Side-chain substitutions in a minibinder against a DUF4034 protein

The site on this DUF4034 domain-containing protein from Pseudomonadota posed a problem of mixed chemistry: a binder had to cover aromatic and aliphatic side chains on a largely helical surface while accommodating the charged groups around them. All structures and binding effects here were computed rather than measured, and may be mistaken.

Target sequence, possibly a single domain: DQGKDYWLLRALELRPGHLETLTAYAQYLQPRWGGSYEDIDGLARGPLCETLTEPQRNAIRWIGLWDELSDFPESEETQAVQTHRQAFESFLQRDLRPEERGEALGRFAHFTSYSLDDHAGARQLHAQSVAA

Starting 67-residue minibinder: SEEEEALRRLAERALERILSSDDDDSDSDSERDAELLFKLFLIIGKYEETGDAKGALAEIEALLEEQ

Predicted complex (target, then binder):
């Protein structure tokens, strides 16, 4: 009867709105540990995150998106490439902490080089990532 | 059971110890706290699947000694 949800709540009783607890739990919600990306998004939108700022909620969402987009498609897989690109672009339009913005730009740069074969675009994104 | 109660107490102590080292604004400290909490969630999740309270106790004790 003491599942991980119970211990999440115990931790948040001690430290309400504690971002490190919530990001650790989001990591545990990744599919490789039995969860889902929808579970992570639900956490960020749910009541346990209601006192967080939008950049903080997006830090939690990044835990899921980082994992979901970690396996870059080959350039010939045009639909998957478009989906990855749109996911990066959509996330980067959000209100983000500098840490997540920098990480997302760096990952998008690697995607741009690998999946889009666009090395000039990748260099521009890398420069933005360092400036973030 | 005695082992289950010991596990509950140890998990509570682990949380209190990790969360009481509140020294915000240090990137390495924040990442370490998140890593420890993630590992704790993994240990508890394994216990939920296996019922192995003794193994979970040993793992949490080892986790706390890494500090």
């Amino acid at each position: 009867d003491q599942g991980k949800d119970y211990w999440l709540l115990r931790a948040l009783e001690l430290r309400p709105g504690h971002l490190e607890t919530l990001t650790a739990y989001a990591q545990y919600l990744q599919p490789r540990w039995g969860g889902s990306y929808e579970d992570i998004d639900g956490l960020a939108r749910g009541p346990l995150c209601e006192t967080l700022t939008e950049p903080q909620r997006n830090a939690i969402r990044w835990i899921g998106l980082w994992d979901e987009l970690s396996d870059f498609p080959e350039s010939e897989e045009t639909q998957a490439v478009q989906t990855h690109r749109q996911a990066f672009e959509s996330f980067l339009q959000r209100d983000l902490r500098p840490e997540e913005r920098g990480e997302a730009l760096g990952r998008f740069a690697h995607f741009t080089s690998y999946s889009l074969d666009d090395h000039a675009g990748a260099r521009q994104l890398h420069a933005q990532s360092v400036a973030a | 059971s005695e082992e289950e109660e010991a596990l509950r107490r140890l998990a509570e102590r682990a949380l209190e110890r990790i969360l009481s080292s509140d020294d915000d604004d240090s990137d390495s400290d924040s990442e370490r706290d998140a890593e420890l909490l993630f590992k704790l969630f993994l240990i508890i999740g394994k216990y939920e699947e296996t019922g192995d309270a003794k193994g979970a106790l040993a793992e949490i004790e080892a986790l706390l000694e890494e500090q």

Each candidate was built from the incumbent, the best design up to that point. Residues belong to the binder unless labeled as the target's.

F38W replaced a helix 2 phenylalanine that lay against target A24, Q27, Y28 and W33. The candidate was predicted to be a far worse binder than the incumbent, the starting design. Tryptophan reached the same residues, so the contacts did not explain the loss, although its larger ring may have fitted poorly.

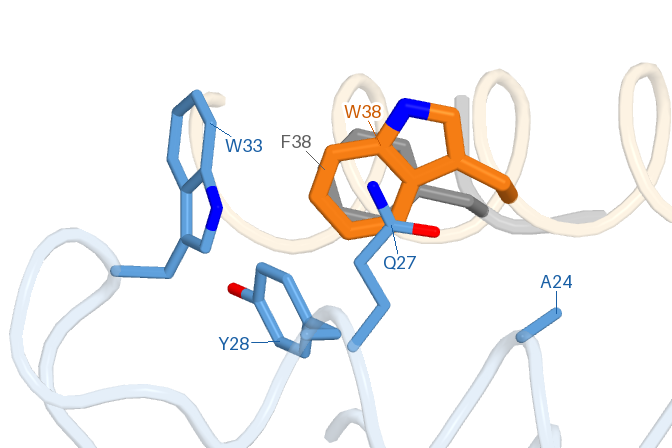
F38W beside target A24, Q27, Y28 and W33, with the old side chain gray, the new one orange and target residues blue. In every panel, a dashed line is a polar contact in that particular model; the text counts only contacts that most of the models share.

A11V/F38V/I44M changed the same phenylalanine and two residues touching target W7, of which I44 also met target G3. Predicted binding was greatly weakened. V11 and M44 still reached target W7, but V38 lost target Y28 and W33, and S30 and A34 lost target E20. Uncovering the aromatic residues plausibly contributed, though no substitution was isolated.

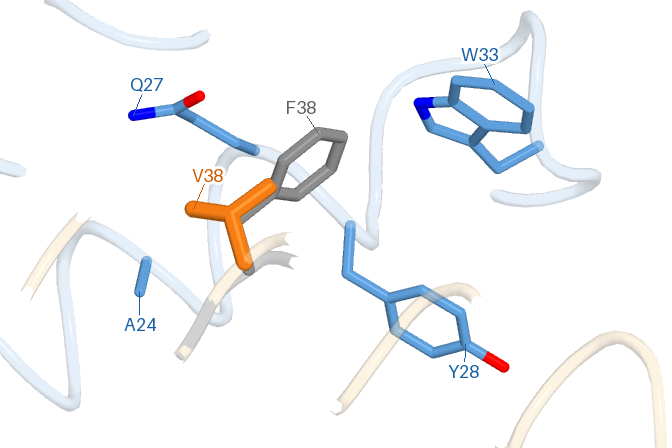
F38V with target A24, Q27, Y28 and W33.

L42V shortened a helix 2 side chain resting on target Y28 and W33. Modelled affinity was essentially conserved. Valine kept both partners, suggesting that a smaller aliphatic group sufficed.

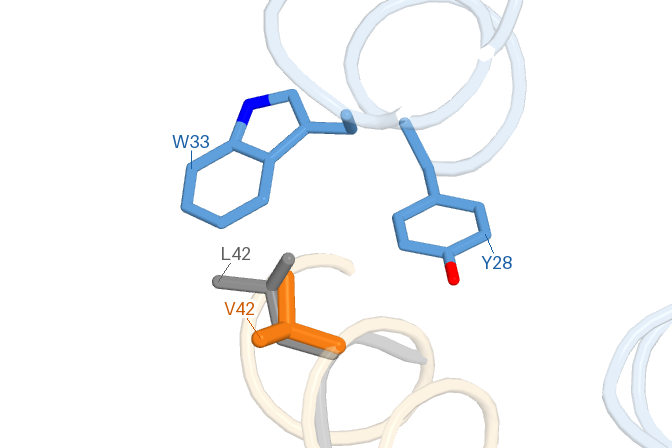
L42V with target Y28 and W33.

A34T/F38R/I44M altered F38, I44 and an alanine that touched target E20. Following these substitutions, the target was expected to be bound less well than by the incumbent. T34 met target T23 and A24 instead, M44 retained only target W7, and R38 lost target Y28 and W33. A flexible, charged side chain was probably a poor replacement for the phenyl ring, although its share of the loss was unresolved.

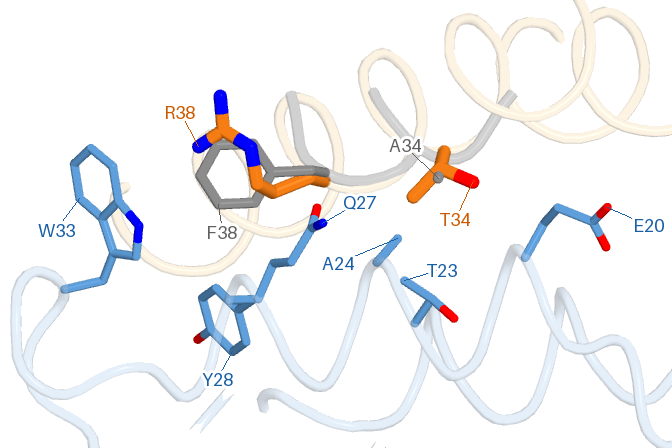
F38R and A34T with target E20, T23, A24, Q27, Y28 and W33.

R8K/I44Q/G45A changed I44, a glycine that grazed target Y28, and a helix 1 arginine that touched target Q2 and W7 and hydrogen-bonded to target Y6. The candidate was a far worse binder in the prediction. K8 touched only target Y6, Q44 hydrogen-bonded to the backbone of target G3, and A45 met target Y28. Elsewhere, L7, L40 and I60 reached target W7 while E12 left it, and F38 lost target A24. A polar amide beside the tryptophan, or the added methyl group, may have shifted the fit.

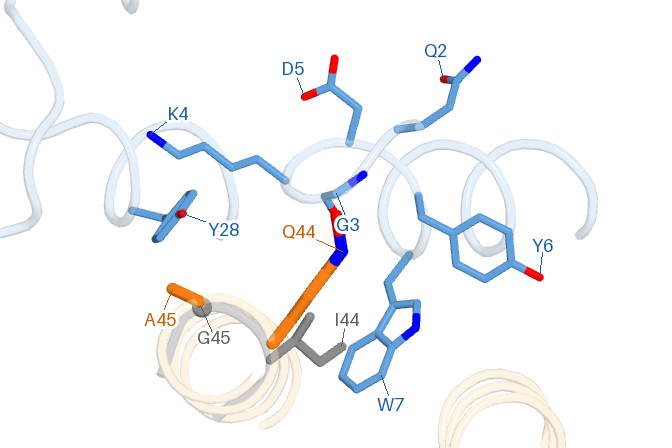
I44Q and G45A with target Q2 through W7 and Y28.

R8E reversed the charge of the arginine beside target Q2, Y6 and W7. The computed binding was about unchanged. Glutamate lost target Q2 but kept the hydrogen bond to target Y6 and the contact with target W7, so a positive charge appeared unnecessary here.

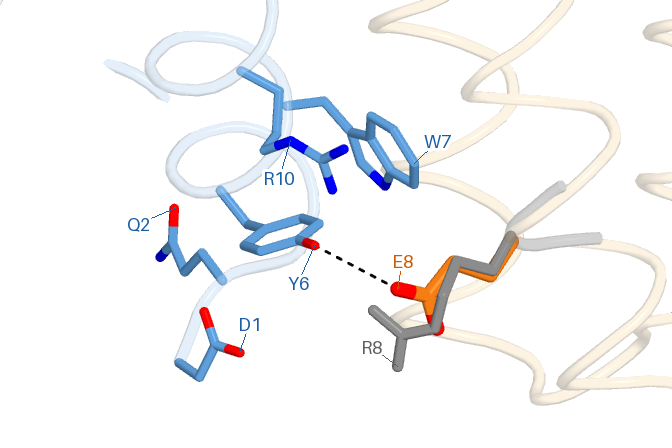
R8E with target D1, Q2, Y6, W7 and R10.

A34T/F38A/E48R changed A34 beside target E20, the F38 ring, and a helix 2 glutamate hydrogen-bonded to the backbone of target G3. Together they compromised the predicted affinity. T34 again met target T23 and A24, R48 hydrogen-bonded to the backbone of target Q2, and A38 retained only target A24. Removal of the ring was a likely, but unseparated, cause.

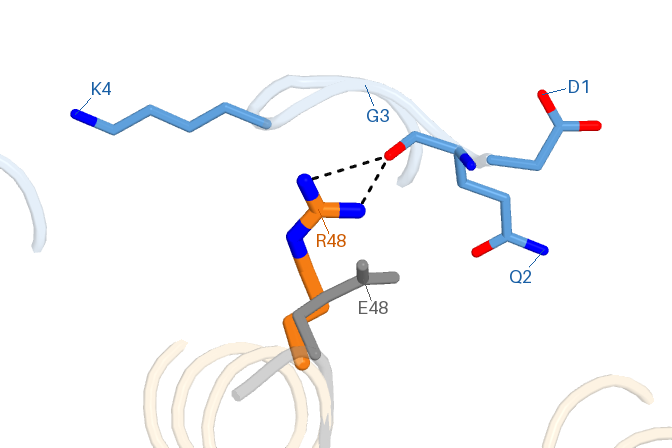
E48R with target D1, Q2, G3 and K4.

S30P replaced a helix 2 serine hydrogen-bonded to target E20. The target was expected to be bound about as well as by the incumbent. Proline kept the contact without the hydrogen bond, which, probably competing with water, may have been worth little.

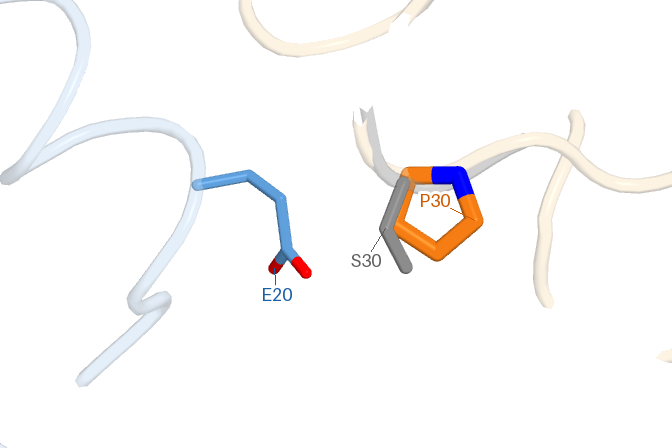
S30P with target E20.

L19I/F41Y/E48R changed E48 and two broadly engaged residues. L19, in helix 1, touched target A11, L14, R15 and H18, while F41, in helix 2, sat among target W7, L8, A24, Y25 and Y28. The candidate was predicted to bind far worse. It could not be placed reliably on the target, leaving its contacts unknown. Burying a hydroxyl at position 41 or altering the branching at 19 could have been responsible.

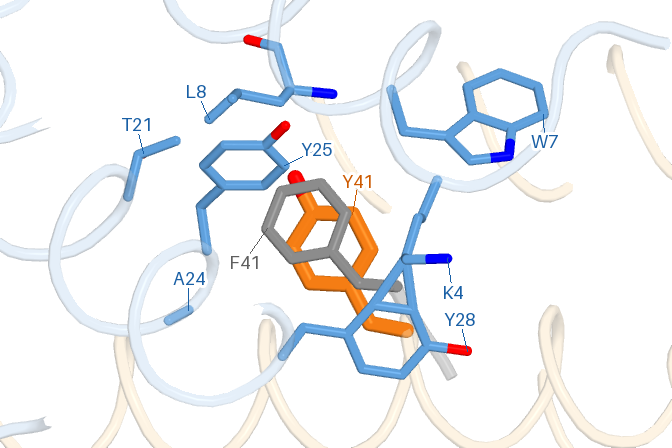
F41Y with target K4, W7, L8, T21, A24, Y25 and Y28.

F38Y added a hydroxyl to the ring lying against target A24, Q27, Y28 and W33. Predicted binding was weakened. Tyrosine kept the other contacts and hydrogen-bonded to target W33, but this apparently did not repay the extra bulk or polarity. Taken with the earlier variants, this suggested a close match to phenylalanine's size and nonpolar character.

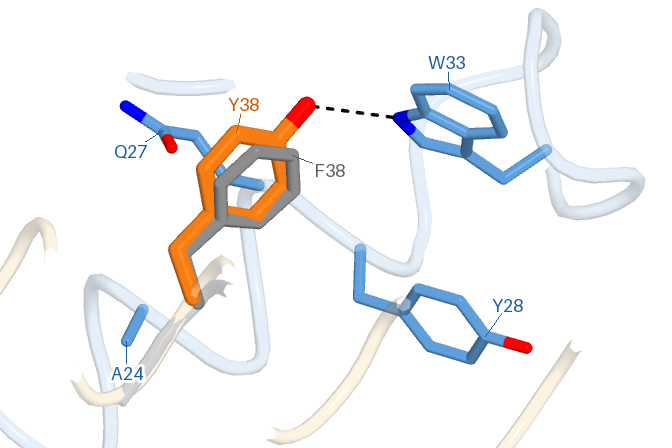
F38Y with target A24, Q27, Y28 and W33.

E16R replaced a helix 1 glutamate in marginal contact with target L14. The substitution improved the modelled affinity, and this candidate became the incumbent. R16 lay against target L14, E4 and R8 gained backbone hydrogen bonds to target Q2, and I44 reached target K4. Arginine's long aliphatic stem may have covered the leucine well enough to outweigh repulsion from nearby target R10.

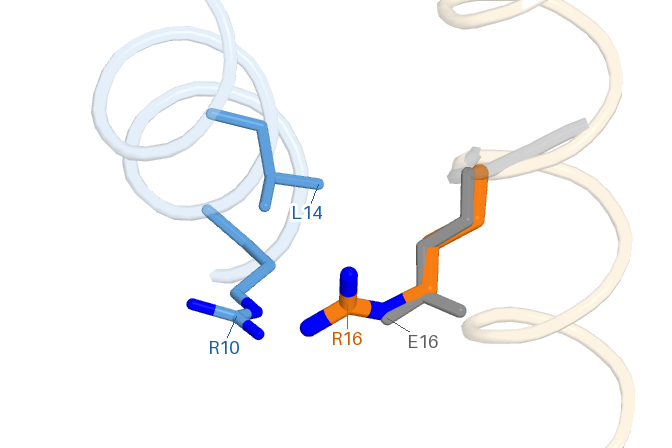
E16R with target R10 and L14.

S20D changed a helix 1 serine with no persistent target contact. The target was expected to be bound about equally well, and the incumbent was retained. Aspartate also stayed clear of the target, which probably explained the neutral result.

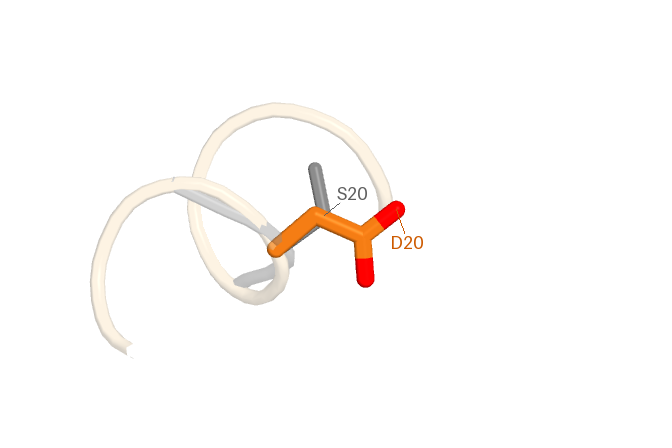
S20D, with no target residue near enough to be drawn.

D22Y/F38Y/I44F changed F38, a loop aspartate without a stable contact in this incumbent, and I44, now touching target G3, K4 and W7. The candidate was a far worse binder by computation. No dependable binding arrangement emerged. F38Y alone had been unfavorable in the starting design, and the other two rings may have added crowding.

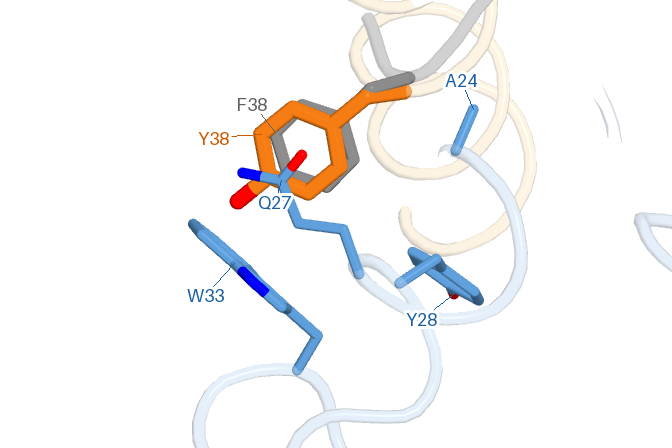
F38Y with target A24, Q27, Y28 and W33, the variant superimposed on the earlier design's pose.

S20D/I44M/E48R changed the noncontacting S20, I44 beside target G3, K4 and W7, and E48, which now formed a salt bridge and a backbone hydrogen bond with target K4. Predicted binding improved, making this candidate the incumbent. D20 remained out of contact and M44 touched only target W7. R48 lay along target G3 and K4 and hydrogen-bonded to the backbone of target Q2, which E4 and R8 released.

Since S20D alone had been neutral, the gain probably involved flexible methionine adapting to the tryptophan, arginine reaching the backbone, or both. Each had appeared in candidates predicted to bind worse, but always alongside a substitution at 38 or 41.

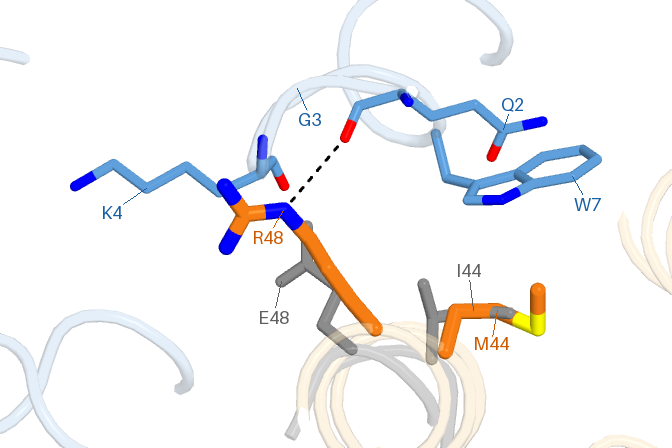
E48R and I44M with target Q2, G3, K4 and W7.

E4D/Y47F/E59A changed one residue in each of the three helices, none in sustained contact with the target. Modelled affinity was essentially conserved, and the incumbent stood. The replacements also stayed off the interface, the likely reason for their small effect.

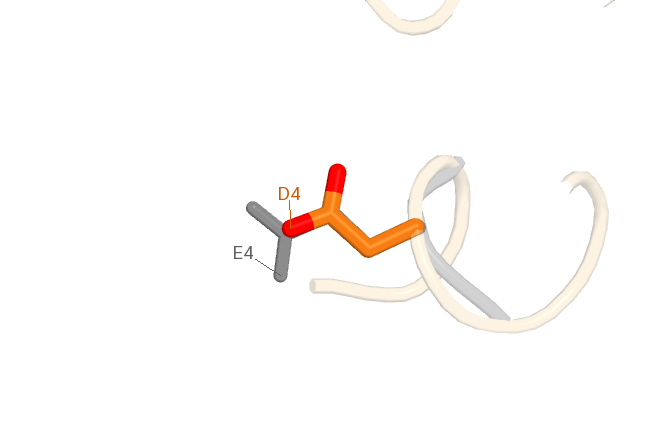
E4D, with no target residue within drawing distance.

L42V shortened the leucine against target Y28 and W33, this time in the updated incumbent. The target was expected to be bound about as well as before. Valine again kept both partners. R48 lost its hydrogen bond to target Q2, suggesting that this bond was not essential.

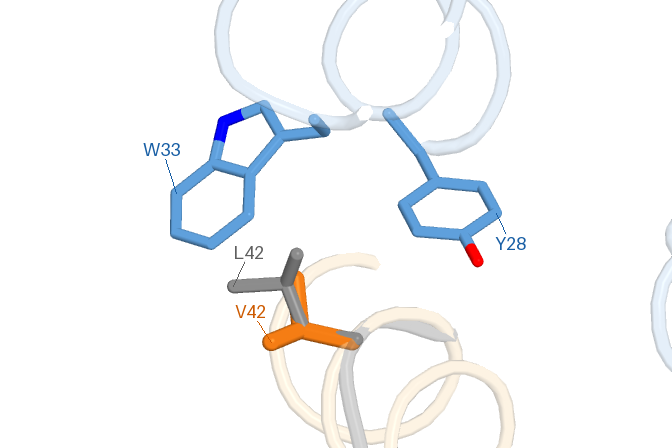
L42V beside target Y28 and W33.

D29N/L42V/Y47F combined that substitution with two at helix 2 positions lacking lasting target contacts. The candidate was predicted to be about as good a binder as the incumbent, which was kept. V42 held target Y28 and W33 while N29 and F47 remained unengaged, consistent with an undisturbed interface.

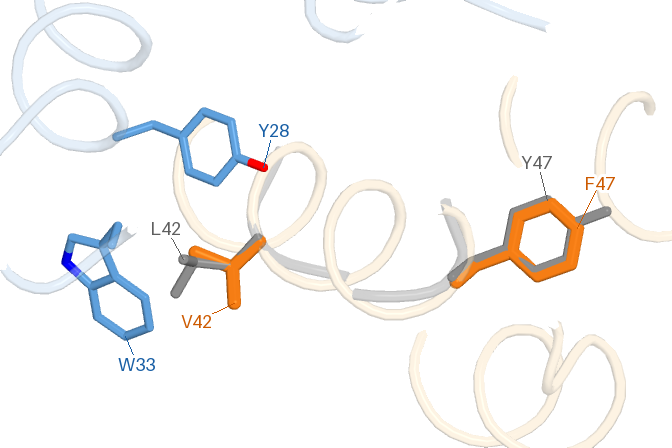
L42V and Y47F with target Y28 and W33.

The best design overall carried E16R/S20D/I44M/E48R. It was predicted to bind better than the starting design, with a confidently modelled interface.

Final sequence: SEEEEALRRLAERALRRILDSDDDDSDSDSERDAELLFKLFLIMGKYRETGDAKGALAEIEALLEEQ

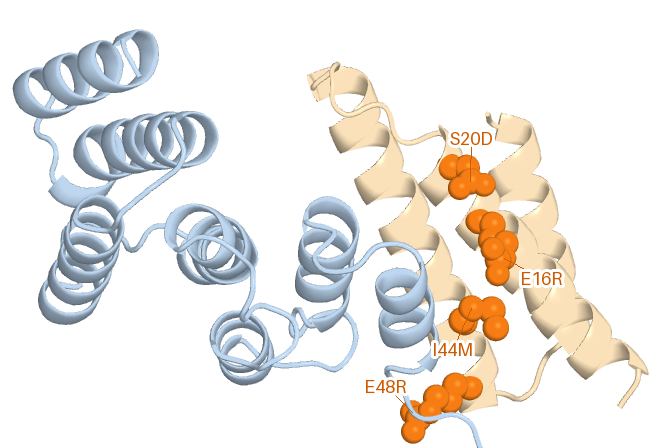
The final complex, with the target pale blue, the binder pale orange and side chains differing from the start as orange spheres.

The predictions favored a nonpolar core built on F38 and F41, covering target A24 and Y28 and reaching target W33 and W7, respectively. Position 42 accepted leucine or valine. L15 and L19 covered target A11 and L14, although neither these leucines nor F41 were varied alone. At the edges, the predictions favored arginine at 16 against target L14 and, jointly, methionine at 44 against target W7 with arginine at 48 along target Q2 to K4. Positions 8, 20 and 30 tolerated the replacements tried.

The clearest thing to avoid was replacing F38: larger or more polar rings lowered predicted binding on their own, and every combination with a smaller or charged residue there also lost. L19I, F41Y, I44Q, I44F, G45A and D22Y warranted caution, having appeared only in combinations with large predicted losses.